User: A tryptophan sits on a strand of my target, the UPF0225 protein FPB0191_00948 from Gammaproteobacteria. How does my 87-residue minibinder meet the surface around it?

Target: MKKNIDLCPCCSQQKYTECCQPYHLWQKNAPTAEKLMRSRYSAYALRNVEYLIKTWHPKTLPRKLAEEISEAKWIDLTIHKSWDSQEQNEAFVEFTARFRNTSGKAQKMHEISRFIKQGDHWFYVDGIIE

Starting binder: LLFLEFSPSESYAEARRRVADLVASPEFRGLADAESIAAALLRLDRRAAREGYGPSFVFRLAYKPIARARPDLSQLIVDAYFRLRRQ

Modelled complex:
């Protein structure tokens, strides 16, 4: 049975090939924190660990991300807002993600994620997760 | 002066209720701007961390009630909180 696998996991309603895949293939940099956040969500959904590591700020990168990445099945992503900080080259994205744990029960997480731009690259730094 | 005393034996539900009560208090509601609110939350979080709670424990419990009550300040509070935390 065919899923709607042509759509990007980030819930942008665009095809993956026209949304997050160019970032995952290193063909271009995510131009905004929101697009980086979407591309990182897609990377979690596709278990693209290399993309997660390379877009994580080095000072906050977990030591064993590949061993600690969740087995969760990601259902969807809702971006509530994104904004530039008063600090230059800093931005925030507030979102809710739904996922199923290994028991199959749907759950939610809500996060305000902080991103920093260095050079032409945005990096995830940290966030507040509820 | 806002004050919360945290205990390692306190349940998460008890801590959540005390944070909700703090946010509803006249002293907290009297804070005039995002800087003051963020500073208060950061001060409480630093105290909570000394008691063994995780980072931003108070902020993550308080944020949604504050954003509902003061939607005009919600982004500014986040900006100020992270800025002050770096200091």
């Amino acid at each position: 049975m065919k899923k709607n696998i042509d759509l990007c996991p980030c819930c942008s309603q665009q095809k993956y090939t026209e949304c997050c895949q160019p970032y995952h293939l290193w063909q271009k940099n995510a131009p905004t924190a929101e697009k980086l956040m979407r591309s990182r969500y897609s990377a979690y959904a596709l278990r693209n660990v290399e993309y997660l590591i390379k877009t994580w700020h080095p000072k906050t990168l977990p030591r064993k991300l590949a061993e600690e990445i969740s087995e969760a099945k990601w259902i969807d992503l809702t971006i509530h807002k994104s904004w530039d900080s008063q600090e230059q080259n800093e931005a925030f994205v507030e979102f809710t993600a739904r996922f199923r744990n290994t028991s199959g029960k749907a759950q939610k997480m809500h996060e305000i994620s902080r991103f920093i731009k260095q050079g032409d690259h945005w990096f995830y730094v940290d966030g507040i997760i509820e | 002066l806002l004050f919360l005393e945290f205990s390692p034996s306190e349940s998460y539900a008890e801590a959540r209720r005390r944070v909700a009560d703090l946010v509803a208090s006249p002293e907290f509601r009297g804070l005039a701007d995002a800087e003051s609110i963020a500073a208060a939350l950061l001060r409480l979080d630093r105290r909570a961390a000394r008691e063994g709670y995780g980072p931003s424990f108070v902020f993550r419990l308080a944020y949604k009630p504050i954003a509902r009550a003061r939607p005009d300040l919600s982004q500014l509070i986040v900006d100020a909180y992270f800025r002050l935390r770096r200091q």

Model: All structures and binding outcomes here are computed, not measured. The binder's fifth helix lies across target Trp83, Phe92 and Ile112, while its fourth helix reaches target Ile112, Ile128 and Glu130.

User: Should I expect the binder replacement p.Arg85Phe to boost binding?

Model: No, expect a large decline. Binder Arg85, in helix five, forms a salt bridge with target Asp126, though it lies near the positive target Arg114. With phenylalanine, no reliable bound arrangement emerges, so the lost charge pairing is only a plausible cause.

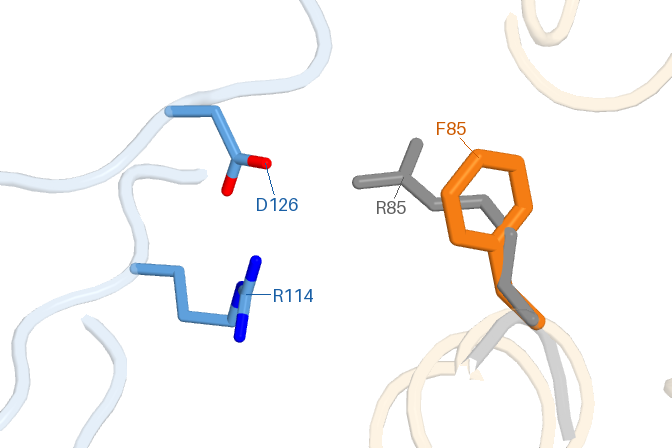
The p.Arg85Phe replacement, with the old side chain gray, the new one orange, and target Arg114 and Asp126 blue. Each close-up shows one of several predicted models, with close polar atoms joined by dashes; only those that persist from model to model count as bonds in the text.

User: Is it true that combining p.Ser74Gln, p.Gln75Ile, p.Val78Ser and p.Asp79Glu would leave binding unaffected?

Model: No, predicted binding drops sharply. Binder Ser74 and Asp79 hydrogen-bond to target Lys81 and Trp83 respectively, binder Gln75 rests against both, and binder Val78 meets target Trp83, Phe92 and Ile112. The variant cannot be placed confidently, and no single replacement can be blamed.

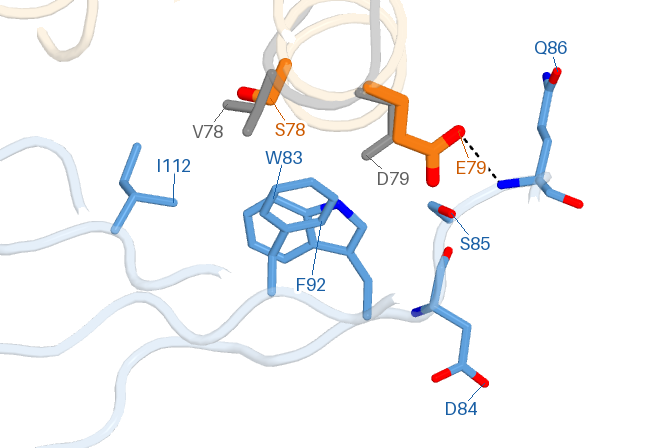
Binder p.Asp79Glu and p.Val78Ser beside target Trp83, Ser85, Phe92 and Ile112.

User: Does p.Gln75Asn make this a weaker binder?

Model: No, a stronger one is predicted, and it becomes the running best. Binder Asn75 still lies against target Lys81 and Trp83 and adds a hydrogen bond to that lysine, perhaps because the shorter amide is better positioned. Binder Phe82 also gains contact with target Gly127.

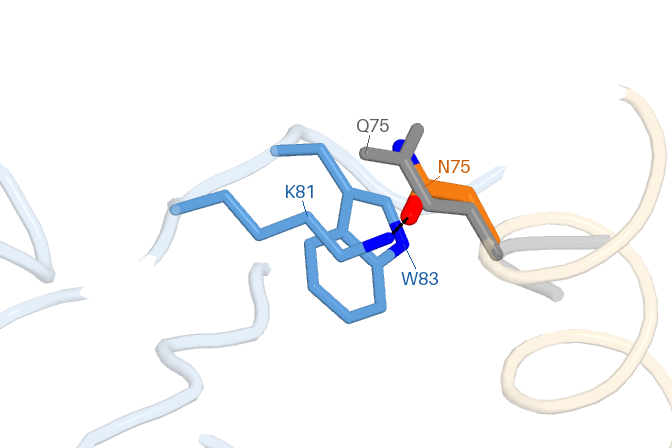
Binder p.Gln75Asn with target Lys81 and Trp83.

User: Pick the word for binding with p.Leu2Ile, p.Asn75Pro, p.Tyr81Met and p.Arg85Leu together: stronger or weaker?

Model: Much weaker in the prediction, with no dependable complex. Binder Leu2 has no lasting contact, but binder Asn75, Tyr81 and Arg85 engage target Lys81, Ile128 and Asp126 respectively. Proline may distort helix five and leucine cannot form a salt bridge, but this step does not separate the effects.

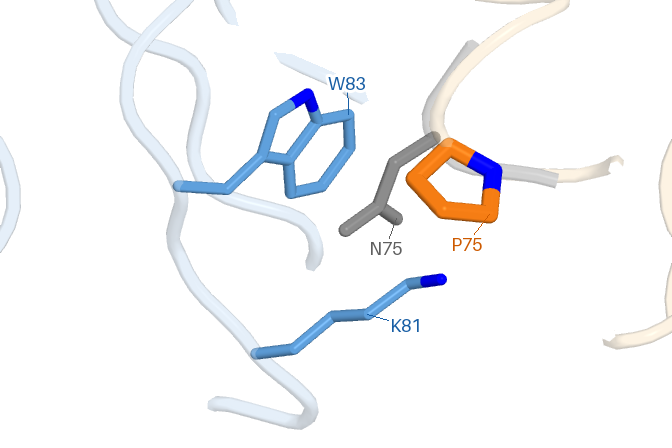
Binder p.Asn75Pro overlaid on the earlier pose, with target Lys81 and Trp83.

User: I'm deciding whether to order p.Arg60Gln. Does it bind better or worse than the running best?

Model: Worse; modelled binding drops. Binder Arg60, in helix four, stretches along target Ile128, Ile129 and Glu130, whereas glutamine touches only the glutamate. Arginine's length probably helps cover this strand.

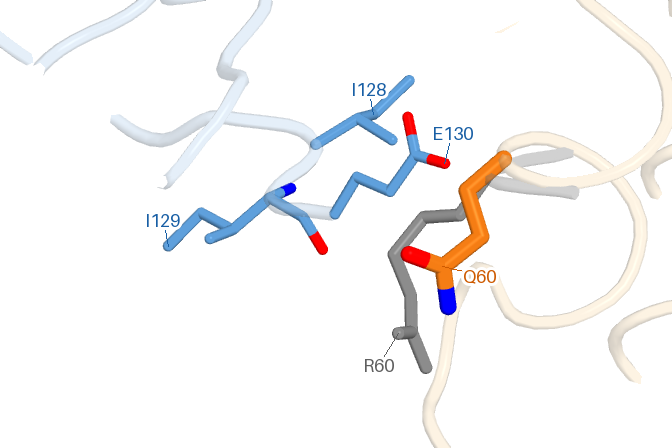
Binder p.Arg60Gln beside target Ile128, Ile129 and Glu130.

User: Should I expect p.Leu1Trp to boost binding?

Model: No, expect no real change. Neither side chain at the binder's terminal loop keeps contact with the target, so the added aromatic surface apparently goes unused. Leucine stays.

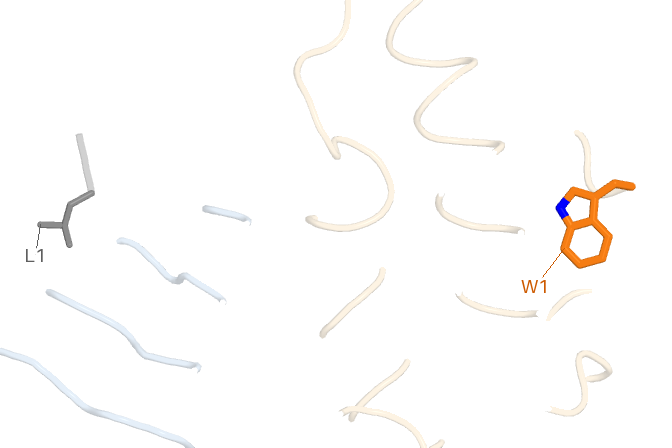
Binder p.Leu1Trp, with the old binder overlaid on the new pose and no target residue nearby.

User: Is it true that p.Asn75Tyr would leave binding unaffected?

Model: No, computed binding falls steeply. The small amide that bonds to target Lys81 beside target Trp83 gives way to a bulky ring. Crowding is a reasonable guess, but there is no trustworthy pose to confirm it.

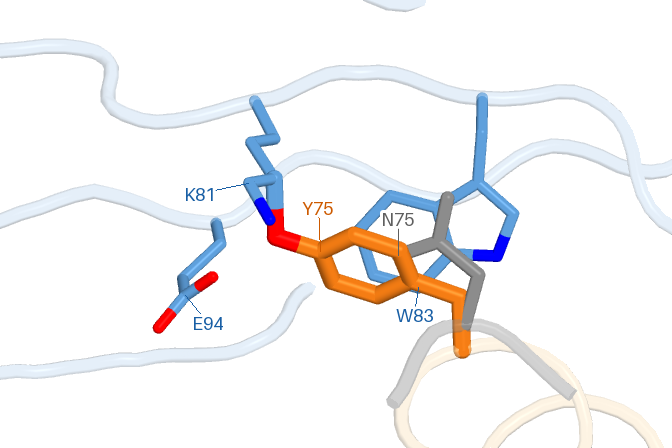
Binder p.Asn75Tyr with target Lys81, Trp83 and Glu94.

User: Does p.Arg83His weaken the binder?

Model: No, predicted binding is essentially unchanged, and arginine stays. Binder Arg83, in helix five, only grazes target Glu87, while histidine hydrogen-bonds to it. Binder Asp79 also trades its bond to target Trp83 for one to target Ser85. A new bond to a loop may gain little when water competes for it.

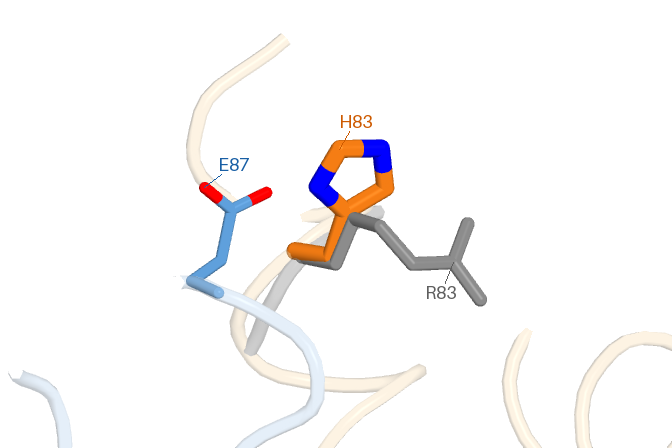
Binder p.Arg83His beside target Glu87.

User: Stronger or weaker: which describes p.Leu1Tyr, p.Asn75Trp, p.Val78Ile and p.Asp79His combined?

Model: Far weaker, by prediction. Binder position 1 lies off the interface, but binder Asn75, Val78 and Asp79 all touch target Trp83, and all grow larger. They may jointly overfill that space, though no convincing complex is available to show it.

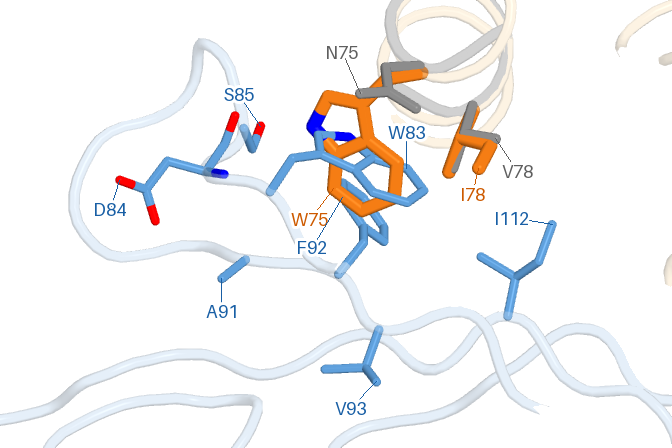
Binder p.Val78Ile and p.Asn75Trp overlaid on the earlier pose, near target Trp83, Phe92 and Ile112.

User: I'm considering ordering p.Phe59Ala. Is it better or worse than the running best?

Model: Worse; expected binding drops. Binder Phe59, in helix four, presses against target Ile128, which alanine scarcely reaches. Binder Ser56 and Tyr81 lose that isoleucine too, suggesting the ring supports a shared nonpolar patch.

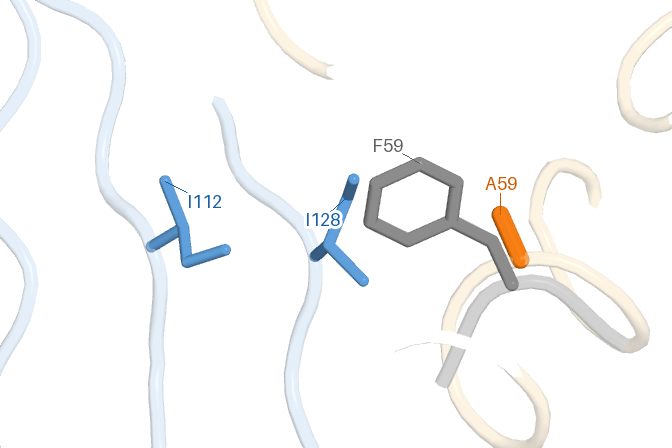
Binder p.Phe59Ala with target Ile112 and Ile128.

User: Should I expect p.Asp79Glu alone to boost binding?

Model: Yes, a boost is predicted, and it joins p.Gln75Asn in the running best. Binder Glu79 keeps the hydrogen bond to target Trp83 and contact with target Ser85, while reaching target Phe92 and bonding to the backbone of target Gln86. The extra methylene probably supplies that reach. The gain comes even though binder Lys64 loses its salt bridge to target Glu130.

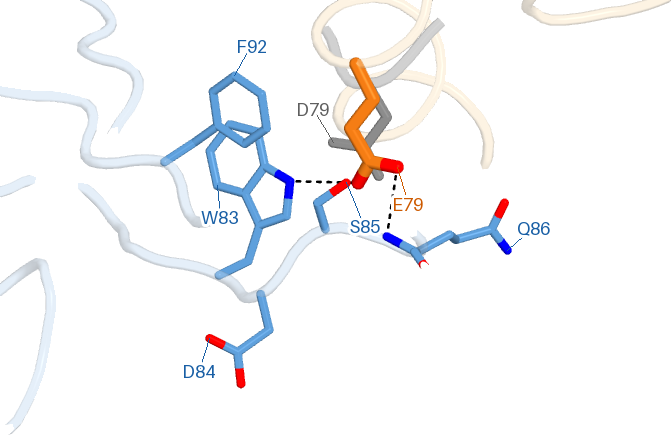
Binder p.Asp79Glu among target Trp83, Ser85, Gln86 and Phe92.

User: Is it true that p.Pro8Ser would leave binding unaffected?

Model: Yes, modelled binding is essentially unaffected. This binder loop position makes no persistent target contact with either side chain, and proline is retained.

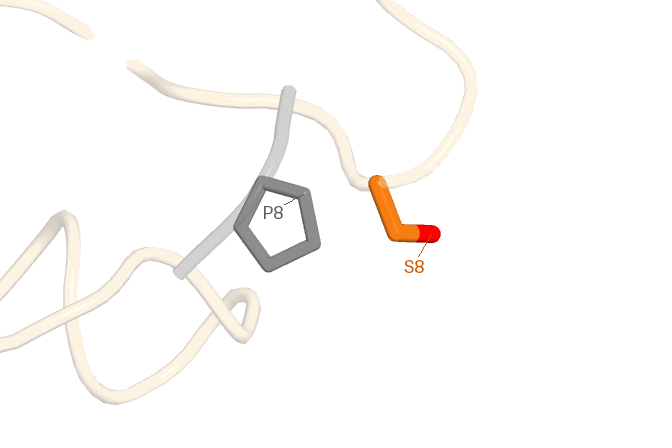
Binder p.Pro8Ser, with the old binder superposed on the new pose and no target residue in range.

User: Does p.Ile37Val make it a weaker binder?

Model: No, predicted binding stays about level, so isoleucine remains. Neither side chain reaches the target from helix three. Binder Tyr63 picks up a hydrogen bond to target Glu94, without evident benefit.

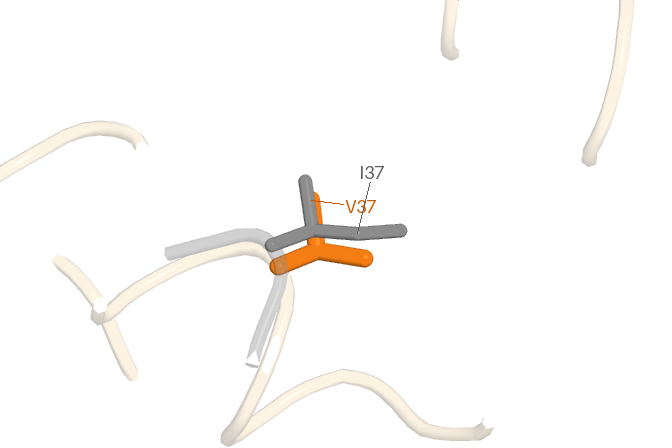
Binder p.Ile37Val, with no target residue close enough to draw.

User: Pick the word for p.Asp21Glu, p.Leu61His, p.Ala67Glu and p.Ala69Arg together: stronger or weaker?

Model: Stronger, as computed, and all four enter the running best. None of the old side chains steadily touches the target. In helix four, binder Glu67 now forms a salt bridge with target Lys81, despite lying near the negative target Glu94, and binder His61 brushes target Glu130. Binder Glu21 and Arg69 stay off the interface. The bridge is a plausible contributor, but this step does not isolate it.

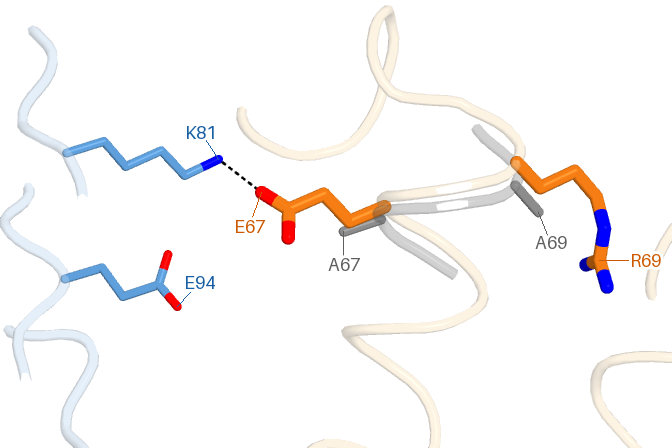
Binder p.Ala67Glu and p.Ala69Arg with target Lys81 and Glu94.

User: Before I order p.Val78Met, does it bind better or worse than the running best?

Model: Worse; predicted binding declines. Binder Val78 nestles among target Trp83, Phe92 and Ile112. Methionine loses the phenylalanine contact, and binder Glu79 loses a hydrogen bond to target Ser85. A compact branched side chain seems to fit better than a long, flexible one.

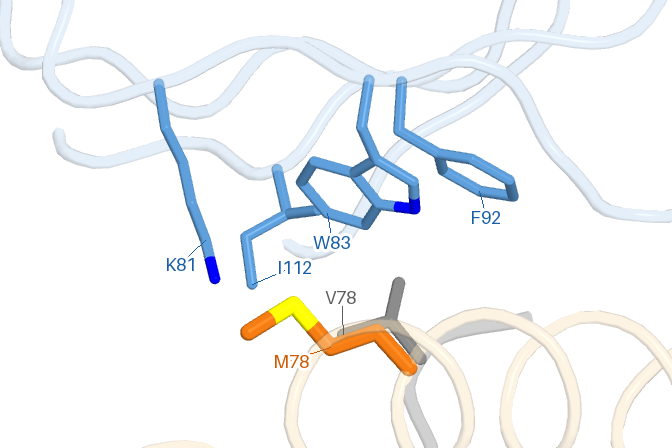
Binder p.Val78Met among target Lys81, Trp83, Phe92 and Ile112.

User: Should I expect a boost from p.Phe59Asn?

Model: No, expect a steep decline. Binder Asn59 leaves target Ile128 and hydrogen-bonds to target Glu130. Binder Arg60 loses its packing against both, and binder Tyr63 loses target Ile112. As with alanine, removing the ring appears to unsettle its neighbors, and the polar bond does not compensate.

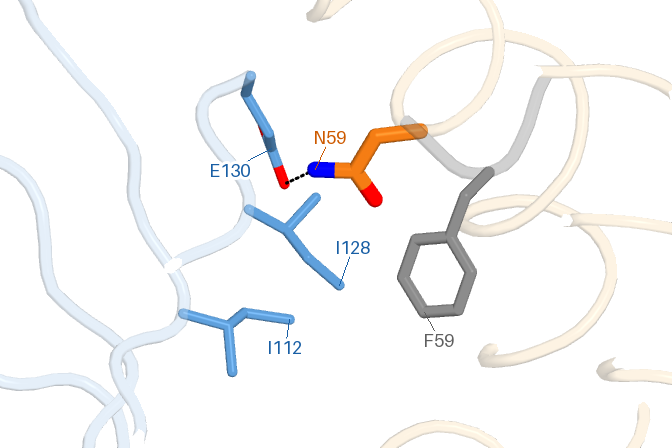
Binder p.Phe59Asn with target Ile112, Ile128 and Glu130.

User: Is it true that p.Phe82Trp would leave binding unaffected?

Model: No, modelled binding drops greatly. Binder Phe82, in helix five, touches target Phe92, Ile112, Arg114, Asp126, Gly127 and Ile128. Tryptophan keeps these and adds a hydrogen bond to the aspartate, so its own contacts do not explain the fall. Its bulk may displace neighbors: binder Arg85 loses its bond to the backbone of target Gly127, and binder Arg86 stops resting on target Arg114.

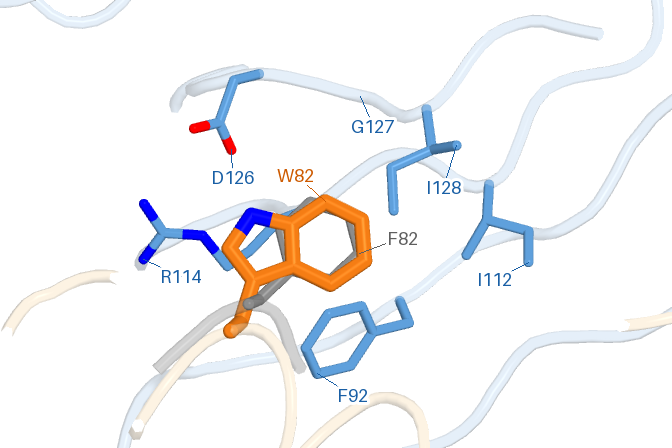
Binder p.Phe82Trp among target Phe92, Ile112, Arg114, Asp126, Gly127 and Ile128.

User: Does p.Glu79Tyr make this a weaker binder?

Model: Yes, weaker in the prediction. Tyrosine touches target Gln86 and Phe92 and bonds to target Glu87, but gives up glutamate's hydrogen bonds to target Trp83, Ser85 and the Gln86 backbone. A carboxylate probably serves these clustered donors better than one hydroxyl can.

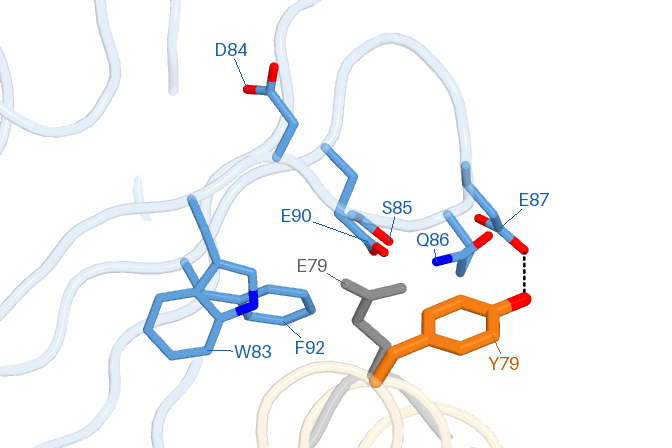
Binder p.Glu79Tyr near target Trp83, Ser85, Gln86, Glu87 and Phe92.

User: Which design comes out best overall?

Model: The one carrying p.Asp21Glu, p.Leu61His, p.Ala67Glu, p.Ala69Arg, p.Gln75Asn and p.Asp79Glu. It is predicted to bind far better than the start, with a confidently modelled interface.

Final binder: LLFLEFSPSESYAEARRRVAELVASPEFRGLADAESIAAALLRLDRRAAREGYGPSFVFRHAYKPIERRRPDLSNLIVEAYFRLRRQ

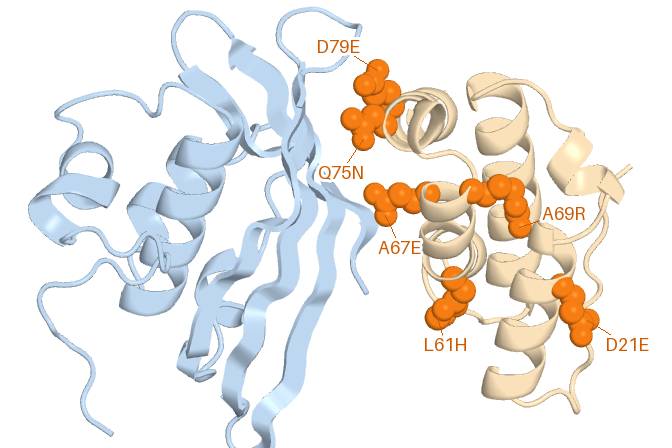
The final complex, with the target pale blue, the binder pale orange and the changed side chains as orange spheres.

User: What does this target want from a binder?

Model: The predictions favor a closely fitted nonpolar center: compact binder Val78 against target Trp83, Phe92 and Ile112, and binder Phe59 and Phe82 on target Ile128, with long binder Arg60 alongside.

Around it, they favor polar groups of suitable reach: a small amide at binder position 75 for target Lys81, glutamate at binder position 79 for target Trp83 and the following loop, and binder Arg85 for target Asp126. Binder Glu67 may also help, though it appears only in combination.

They disfavor bulky substitutes at binder positions 75, 78, 79 and 82, removing the ring at 59, and trading away the arginines at 60 or 85. Single replacements away from the interface change little, and a new hydrogen bond is no assurance of better predicted binding when neighboring contacts are lost.